The surface that this nanobody covers on ADP-ribose pyrophosphatase from Pseudomonadota is built around a helix and the loops near it. The helix presents a leucine among charged side chains, and the loops are rich in aspartate and glutamate. All structures and outcomes described here are computed predictions, not laboratory measurements.

Target sequence: MVKQYDILKKEVAFQGYFRINRYHLKFELYEGGWSKPIVREVFERGVAAAVLLYDPERDQVVLIEQFRVGALGDQRSPWLLEIVAGIIEEGETPADVAKRETLEEAGLPVKKLMPITKYWVSPGGCTETVDLFCAIVDASDAGGVHGLDDEAEDINVVPMAAEEAFKKVRCGEICNAPTIIALQWLELNKELVTL

Starting nanobody: QVQLVESGGGMVQPGGSLRLSCAASGFTFSDYLMSWVRRAPGKGPEWVSVINPDGKLASYADSVEGRFTISRDNAKNTLYLQMNSLKPEDTALYYCARSSRHHGEPYDYWGQGTQVTVSS

This is the structural model for those sequences.
């Protein structure tokens, strides 16, 4: 039998741009019976798509760099090296978001899109999931930062050798989960990735 | 004032074609990525296509790729969507939208929309 849970009450604890809900719930214990009623605050997030851009002809990845307020508490720079990502809105597929965001954030069309995985970001307190992809691109067209508009002028497009990116993961310079996961996947699967 | 005005919608049978236009004013059109977004009855917005500022690169939703073509004429401040091989599921209100890079909002300005109805 599938273990059960019971949501006793769900209420809004905070509503700004983000929402935090307070769940009153109980769940079945491993040794039988039910937990006491508990309260958990949950950060309600949607679903996202994230895309590692890879050029197998040049053996390069195309990363982006941007300021992240959530990284301010670290001694390292809050300008993080990341992969392209975007929120999946109602009525969109993860693949469509991956293609759209790659053109919008990196200025590149996707040649081929491959799924990597789908994962929970932090399920102890956050509802967000990420659909993760690798996209084949032509990195020669990634040269230079051309005409970033006011809303994108803080996004830097950073082509680099794939091996350099792998090293940055190993040494901790790349330190955000979707970027780490995608680059480790590429390192393990690079010989299988072809145009 | 930023203004986007769509036109070219109508009723068409399955397999037919339509060409949508969007007249842009109140901003430097050639500086912006532009998108088509559609809203079917009872559904939320669905991204259809995006085109970069100089008009040379475009991306399409899987549901329309190979059938729809986005283009722009920066001299006329006009965005286009050529829709071929139309299907009943393409029935929607089609919006011209200016792309936003802001985290919470993919689009900062919208037109009023033009209705496309595909029915036998």
């Amino acid at each position: 039998m599938v273990k059960q849970y019971d949501i006793l009450k769900k209420e809004v604890a905070f509503q700004g741009y983000f929402r935090i809900n307070r769940y009153h719930l109980k769940f079945e214990l491993y040794e039988g019976g039910w937990s006491k009623p508990i309260v958990r605050e949950v950060f309600e997030r949607g679903v996202a798509a994230a895309v590692l851009l890879y050029d197998p002809e040049r053996d390069q990845v195309v990363l982006i760099e941007q300021f992240r307020v959530g990284a301010l508490g670290d001694q390292r720079s809050p300008w993080l090296l990341e992969i392209v990502a975007g929120i999946i809105e109602e009525g969109e597929t993860p693949a469509d978001v991956a293609k759209r965001e790659t053109l919008e954030e990196a200025g590149l069309p996707v040649k081929k899109l491959m799924p990597i995985t789908k994962y929970w970001v932090s399920p102890g307190g956050c509802t967000e999931t990420v659909d993760l992809f690798c996209a084949i691109v032509d990195a020669s067209d990634a040269g230079g930062v051309h005409g970033l508009d006011d809303e994108a002028e803080d996004i830097n497009v950073v082509p680099m050798a794939a091996e350099e990116a792998f090293k940055k993961v190993r040494c901790g310079e790349i330190c955000n989960a979707p970027t780490i996961i995608a680059l480790q996947w590429l390192e393990l699967n690079k010989e299988l990735v072809t145009l | 004032q930023v203004q986007l005005v769509e036109s070219g919608g109508g009723m068409v049978q399955p397999g037919g074609s339509l060409r949508l236009s969007c007249a842009a004013s109140g901003f430097t059109f050639s500086d912006y990525l532009m998108s088509w977004v559609r809203r079917a009855p009872g559904k939320g917005p669905e991204w259809v296509s995006v085109i970069n500022p100089d008009g040379k690169l475009a991306s399409y939703a899987d549901s329309v790729e190979g059938r729809f073509t986005i283009s722009r004429d920066n001299a006329k401040n006009t965005l286009y969507l050529q829709m071929n091989s139309l299907k009943p599921e393409d029935t929607a209100l089609y919006y011209c939208a200016r792309s936003s890079r802001h985290h919470g909002e993919p689009y900062d300005y919208w037109g009023q929309g033009t209705q496309v109805t595909v029915s036998s």

Residues are numbered sequentially along each chain, not by an antibody scheme. At the start, binder L33, W47, V50 and L57 lie against the helix, while binder Y60, D62 and E65 make polar contacts with target K99. Each trial modifies the best design so far, called the incumbent, and is compared with it.

## Trial 1: position 100

The first substitution is S to N at position 100 in CDR3, where the serine has no stable contact with the target. Predicted binding strength seems level with that of the starting design, which remains the incumbent. The asparagine finds no partner either, which probably explains the indifference, and binder R101 loses contact with target E151 at no evident cost.

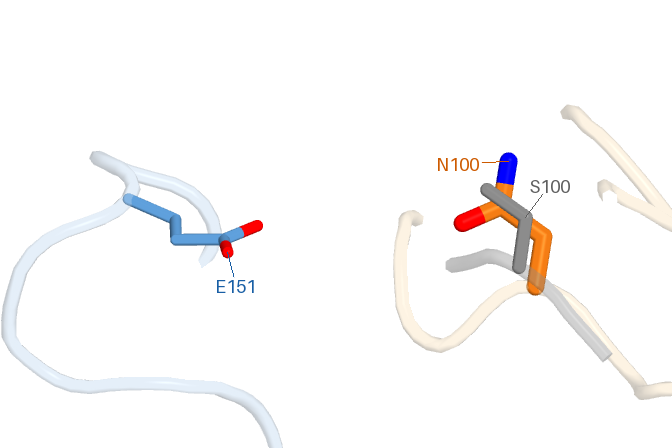
S to N at position 100 is shown with target E151, with the old side chain in gray, the new one in orange and the target in blue. Dashes in these pictures mark polar contacts in a single prediction; the text follows the consensus of the predictions, so the two can differ.

## Trial 2: position 106

P to K at position 106 replaces a CDR3 proline that only grazes target E89 and R100. The prediction is that binding goes up, and the variant becomes the incumbent. The lysine lies against E89 and forms salt bridges with target E89 and E92. Reaching these acidic loop residues apparently outweighs the repulsion from nearby target R100.

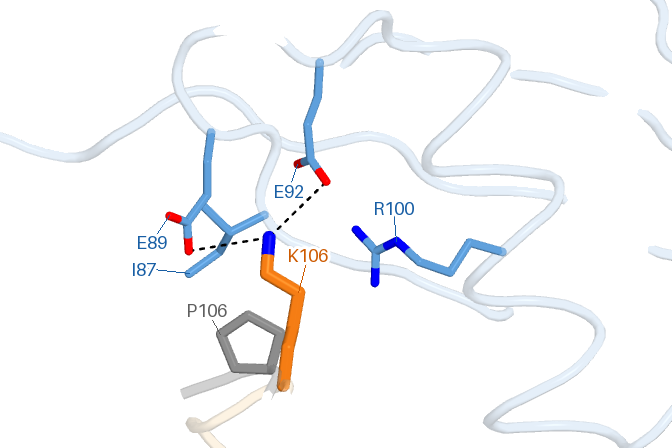
P to K at position 106 is shown with target I87, E89, E92 and R100.

## Trial 3: position 106

K to W at position 106 exchanges the lysine that pairs with target E89 and E92 for a large aromatic residue. This counts as a heavy loss for predicted binding, and the lysine stays. The complex cannot be modelled reliably, so there are no new contacts to inspect. Since the uncharged proline was accommodated, bulk may matter here as well as the lost charge.

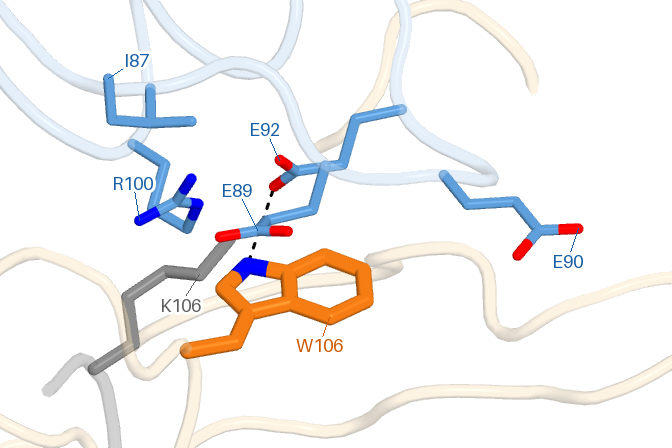
K to W at position 106 is shown with target I87, E89, E90, E92 and R100.

## Trial 4: positions 52 and 106

N to Y at position 52, a CDR2 site that brushes target L103, accompanies K to Y at position 106, which replaces the salt-bridging lysine. The modelling suggests that the pair severely hinders recognition of the target, and neither substitution is kept. No dependable binding geometry emerges. Either ring could crowd the interface, but their effects cannot be separated.

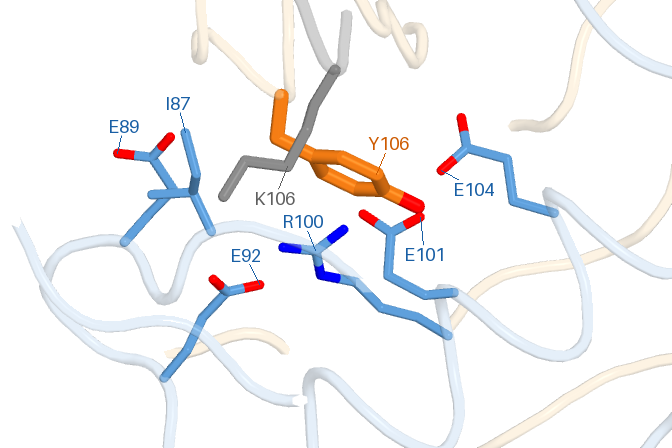
K to Y at position 106 is shown with target I87, E89, E92, R100, E101 and E104.

## Trial 5: positions 33 and 101

L to V at position 33 shortens a CDR1 residue resting on target E104. R to V at position 101 replaces an arginine that, in the incumbent, forms a salt bridge with target D149. Once both are introduced, the predicted interaction weakens sharply, and the incumbent stands. The binder's placement becomes uncertain, and lost packing, the lost charge pair or both could be responsible.

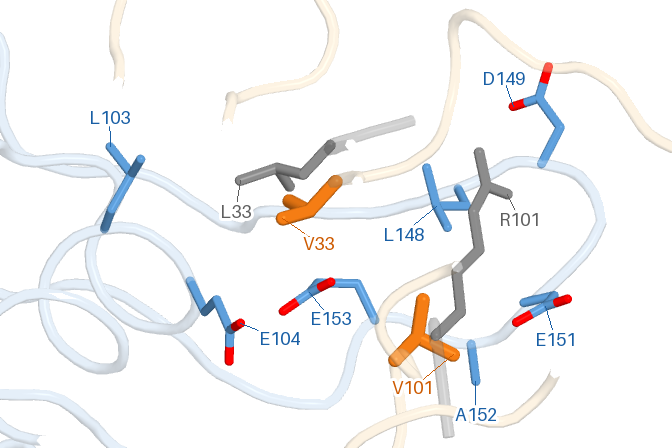
L to V at position 33 and R to V at position 101 are shown with target residues including L103, E104 and D149.

## Trial 6: position 106

K to H at position 106 again alters the partner of target E89 and E92. In a word, the predicted effect is neutral, so the lysine is retained. The histidine gives up the salt bridges but hydrogen bonds to target R100 and E104, and both it and binder V50 settle against R100. One set of polar contacts seems able to stand in for another.

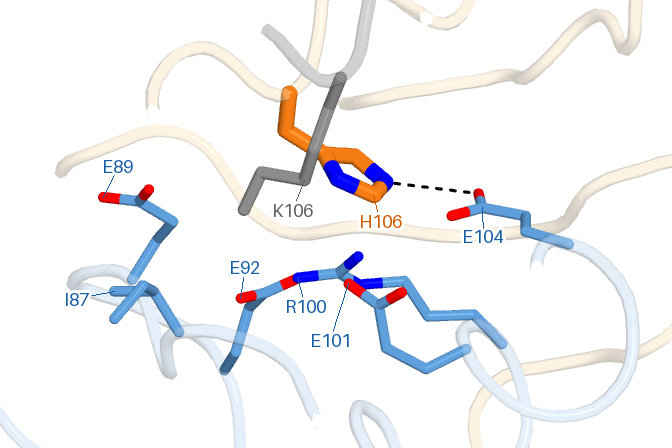
K to H at position 106 is shown with target I87, E89, E92, R100, E101 and E104.

## Trial 7: position 103

H to K at position 103 changes a CDR3 residue that touches target E153 and makes a backbone hydrogen bond to it. Computed binding strength seems higher than for the incumbent, and the substitution is carried forward. The backbone bond survives, and the lysine adds a salt bridge with target E105. That pairing plausibly compensates for approaching the positive charge of target R68.

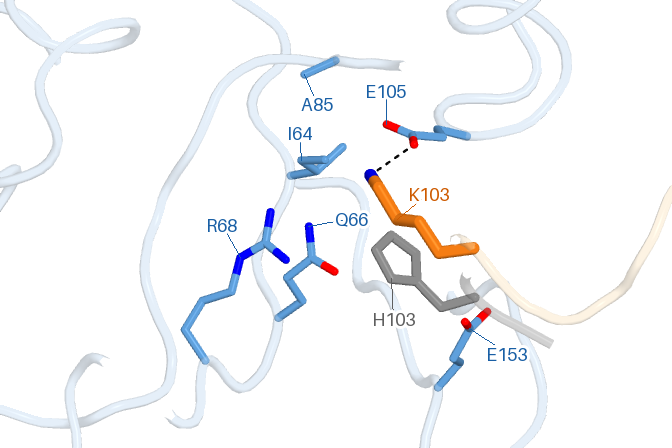
H to K at position 103 is shown with target residues including R68, E105 and E153.

## Trial 8: positions 58 and 106

A to I at position 58 enlarges a CDR2 residue in marginal contact with target L103 and P109. K to M at position 106 replaces the lysine lying among target E89, E92 and R100. The combination rates as a major loss for modelled binding and is discarded. It yields no trustworthy complex. Methionine has roughly lysine's reach but cannot form salt bridges, although crowding by the isoleucine is also possible.

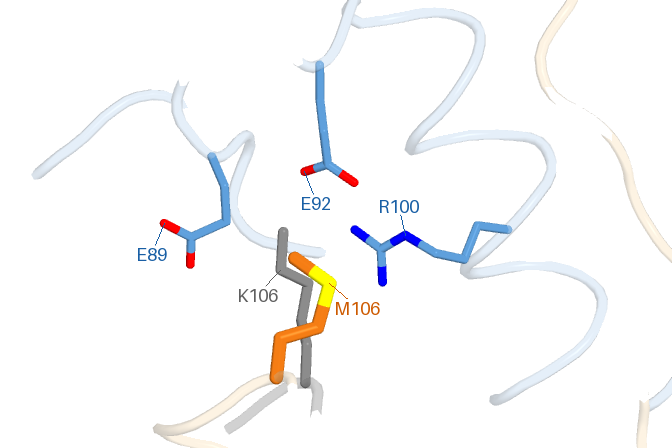
K to M at position 106 is shown with target E89, E92 and R100.

## Trial 9: positions 33 and 104

L to F at position 33 enlarges the residue against target E104, while G to H at position 104 adds a side chain where the incumbent has no persistent contact. The model suggests that together they enhance recognition of the target, and both enter the incumbent.

The phenylalanine spans target L103 and E104, and the histidine lies against target Y17 and hydrogen bonds to it. Binder V50 shifts from target L103 to E104, which also gains a hydrogen bond from binder S99. Fuller coverage of the helix and the added loop contact may both help, but neither is tested alone.

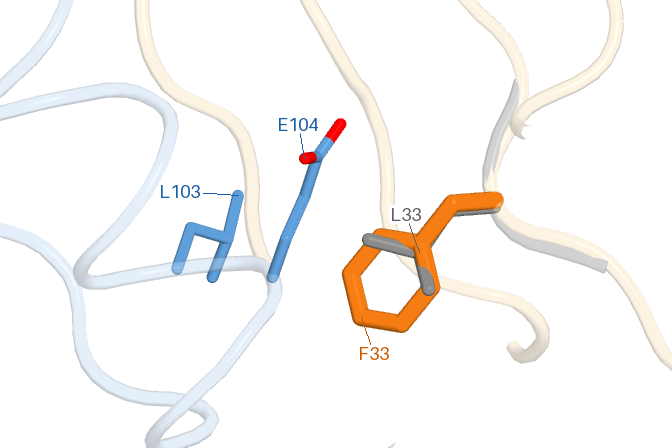
L to F at position 33 is shown with target L103 and E104.

## Trial 10: position 57

L to V at position 57 trims a CDR2 side chain that sits on target L103 and P109. With valine in place, the predicted interaction persists essentially unaltered, and the incumbent is unchanged. Valine touches the same residues, and binder H102 gains a hydrogen bond to target E151. A smaller hydrophobic group appears sufficient for this nonpolar patch.

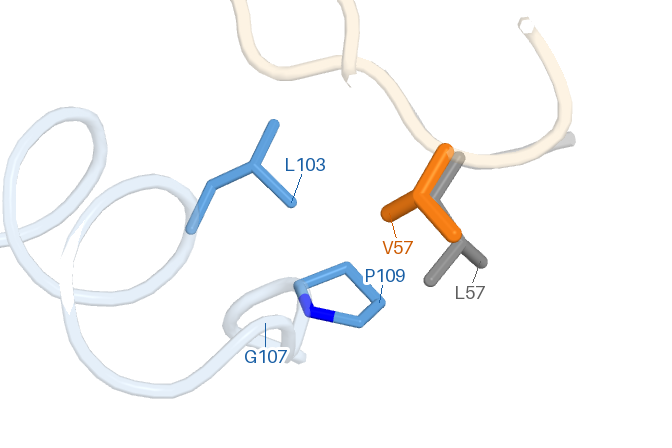
L to V at position 57 is shown with target L103, G107 and P109.

## Trial 11: position 107

Y to A at position 107 removes a CDR3 ring that only skims target R100. Put briefly, predicted binding is far worse, and the tyrosine stays. The alanine makes no lasting contact, and binder K106 no longer lies against target R100. These small changes do not explain so large a loss; the tyrosine may instead support the shape of CDR3.

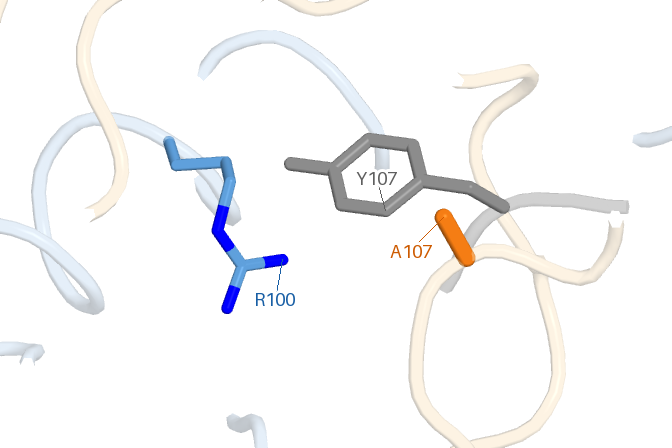
Y to A at position 107 is shown with target R100.

## Trial 12: positions 59 and 106

S to L at position 59, a CDR2 site lightly touching target K99, L103 and P109, is combined with K to Y at position 106. In this incumbent, the lysine contacts target E89 and R100 and hydrogen bonds to the backbone of target I87. Predicted binding strength seems much lower, and the variant is dropped. No well-defined complex results. Tyrosine at 106 is shared with trial 4 and is therefore suspect, though it is not isolated in either.

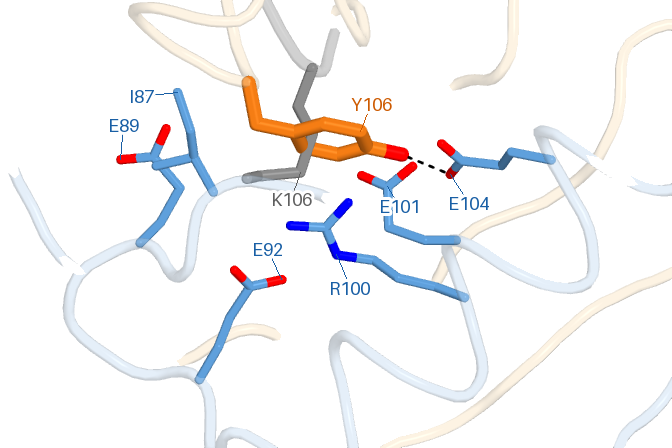
K to Y at position 106 is shown with target I87, E89, E92, R100, E101 and E104.

## Trial 13: position 57

L to Y at position 57 substitutes an aromatic residue for the leucine on target L103 and P109. Binding is predicted to go up, and this becomes the incumbent. The tyrosine preserves both contacts and hydrogen bonds to target D141, which also gains a salt bridge with binder K56. The likely advantage is that the ring covers the nonpolar patch while its hydroxyl reaches the acidic edge.

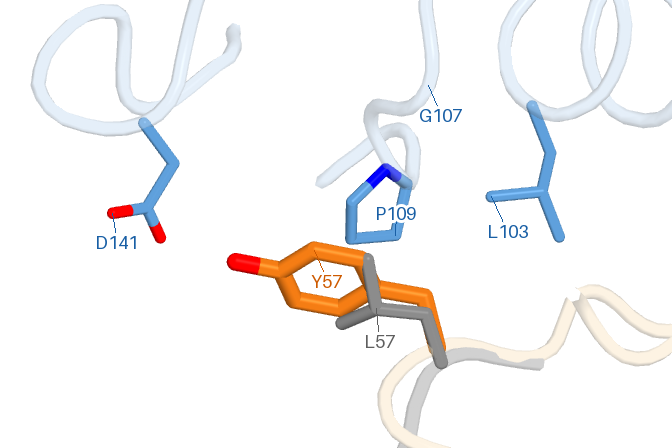
L to Y at position 57 is shown with target L103, G107, P109 and D141.

## Trial 14: positions 57 and 106

Y to K at position 57 replaces the ring contacting target L103, P109 and D141. K to P at position 106 restores the original proline where lysine pairs with target E89 and E92. The pair amounts to a large loss in expected binding and is rejected.

Binder K57 keeps target L103 and hydrogen bonds to the backbone of target G107, but relinquishes P109 and D141. The proline touches only target E89. Binder V50, K56 and D62 also lose interactions with target E104, D141 and D96, respectively. The damage is widespread, so both substitutions may contribute.

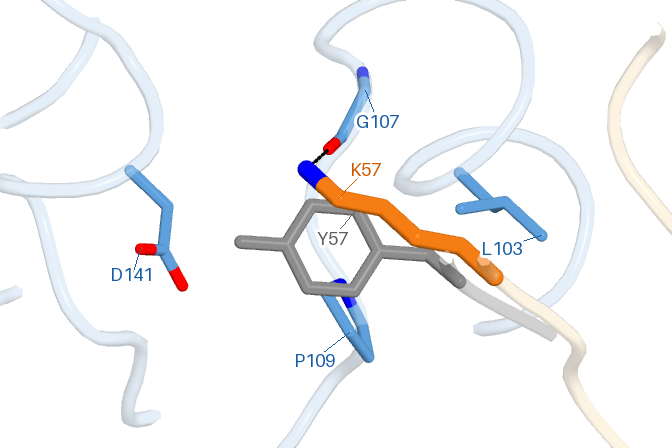
Y to K at position 57 is shown with target L103, G107, P109 and D141.

## Trial 15: position 107

Y to Q at position 107 puts a flexible polar side chain in place of the ring that grazes target R100. The modelling indicates that this hinders recognition, and the tyrosine is retained. Glutamine has no consistent target contact. Binder K106 loses its salt bridge with target E89, although binder K103 picks up one with target E105 and a hydrogen bond to the backbone of target A85. As with alanine, an indirect effect on CDR3 seems likely.

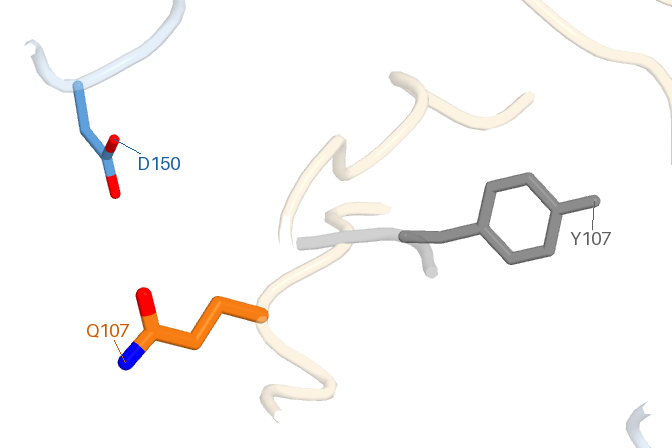
Y to Q at position 107 is shown with target D150, with the old binder superimposed on the new pose.

## Trial 16: position 99

S to R at position 99 lengthens a CDR3 residue that hydrogen bonds to target E104. Once arginine is introduced, the computed interaction remains about the same, and the serine is kept. The arginine lies against E104 and forms a salt bridge with it, while binder V50 loses its contact there. The gain and loss may simply cancel.

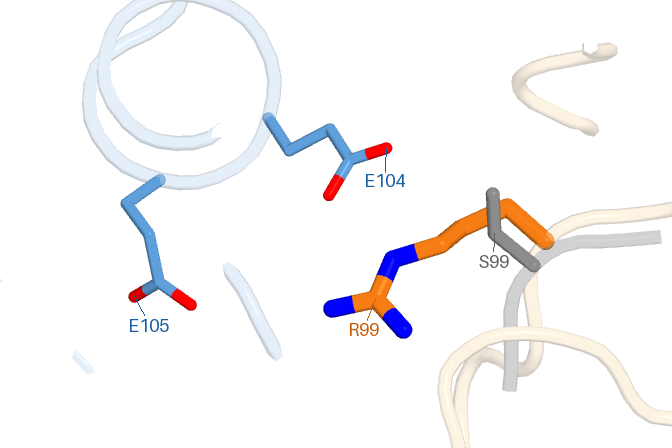
S to R at position 99 is shown with target E104 and E105.

## The resulting interface

The best design is that of trial 13, which is predicted to bind far better than the start and has a confidently modelled interface. It carries L to F at position 33, L to Y at position 57, H to K at position 103, G to H at position 104 and P to K at position 106.

Final nanobody: QVQLVESGGGMVQPGGSLRLSCAASGFTFSDYFMSWVRRAPGKGPEWVSVINPDGKYASYADSVEGRFTISRDNAKNTLYLQMNSLKPEDTALYYCARSSRHKHEKYDYWGQGTQVTVSS

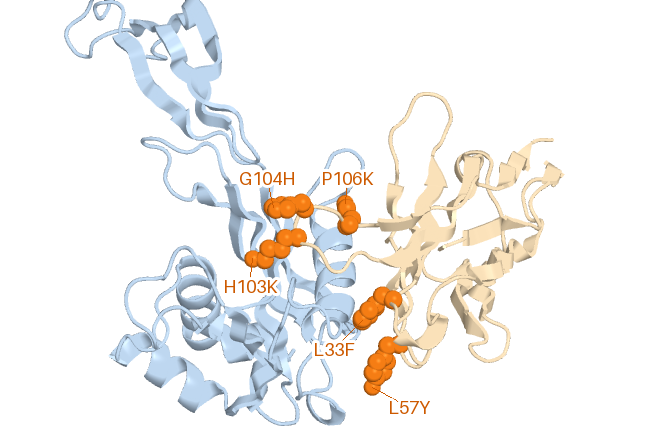
The final complex is shown with the target in pale blue, the binder in pale orange and the side chains that differ from the start as orange spheres.

The predictions favor a binder that covers the target helix with hydrophobic side chains and meets its surroundings with polar ones. Binder F33, W47 and V50 supply that cover, while Y60, D62 and E65 engage target K99; of these, only position 33 is varied. At binder position 57, an aliphatic residue suffices for target L103 and P109, but tyrosine, which also reaches D141, is preferred. Histidine at binder position 104, facing target Y17, is favored jointly with F33.

In CDR3, the predictions favor lysine at 103, although its salt bridge is absent from the final model. Position 106 suits a polar residue: lysine for target E89 and E92, or histidine with its alternative hydrogen bonds. Serine and arginine serve about equally at 99. The predictions argue against tryptophan at 106 and, on the weaker evidence of paired substitutions, against tyrosine or methionine there and valines at 33 and 101. They also favor leaving binder Y107 in place, even though it scarcely meets the target.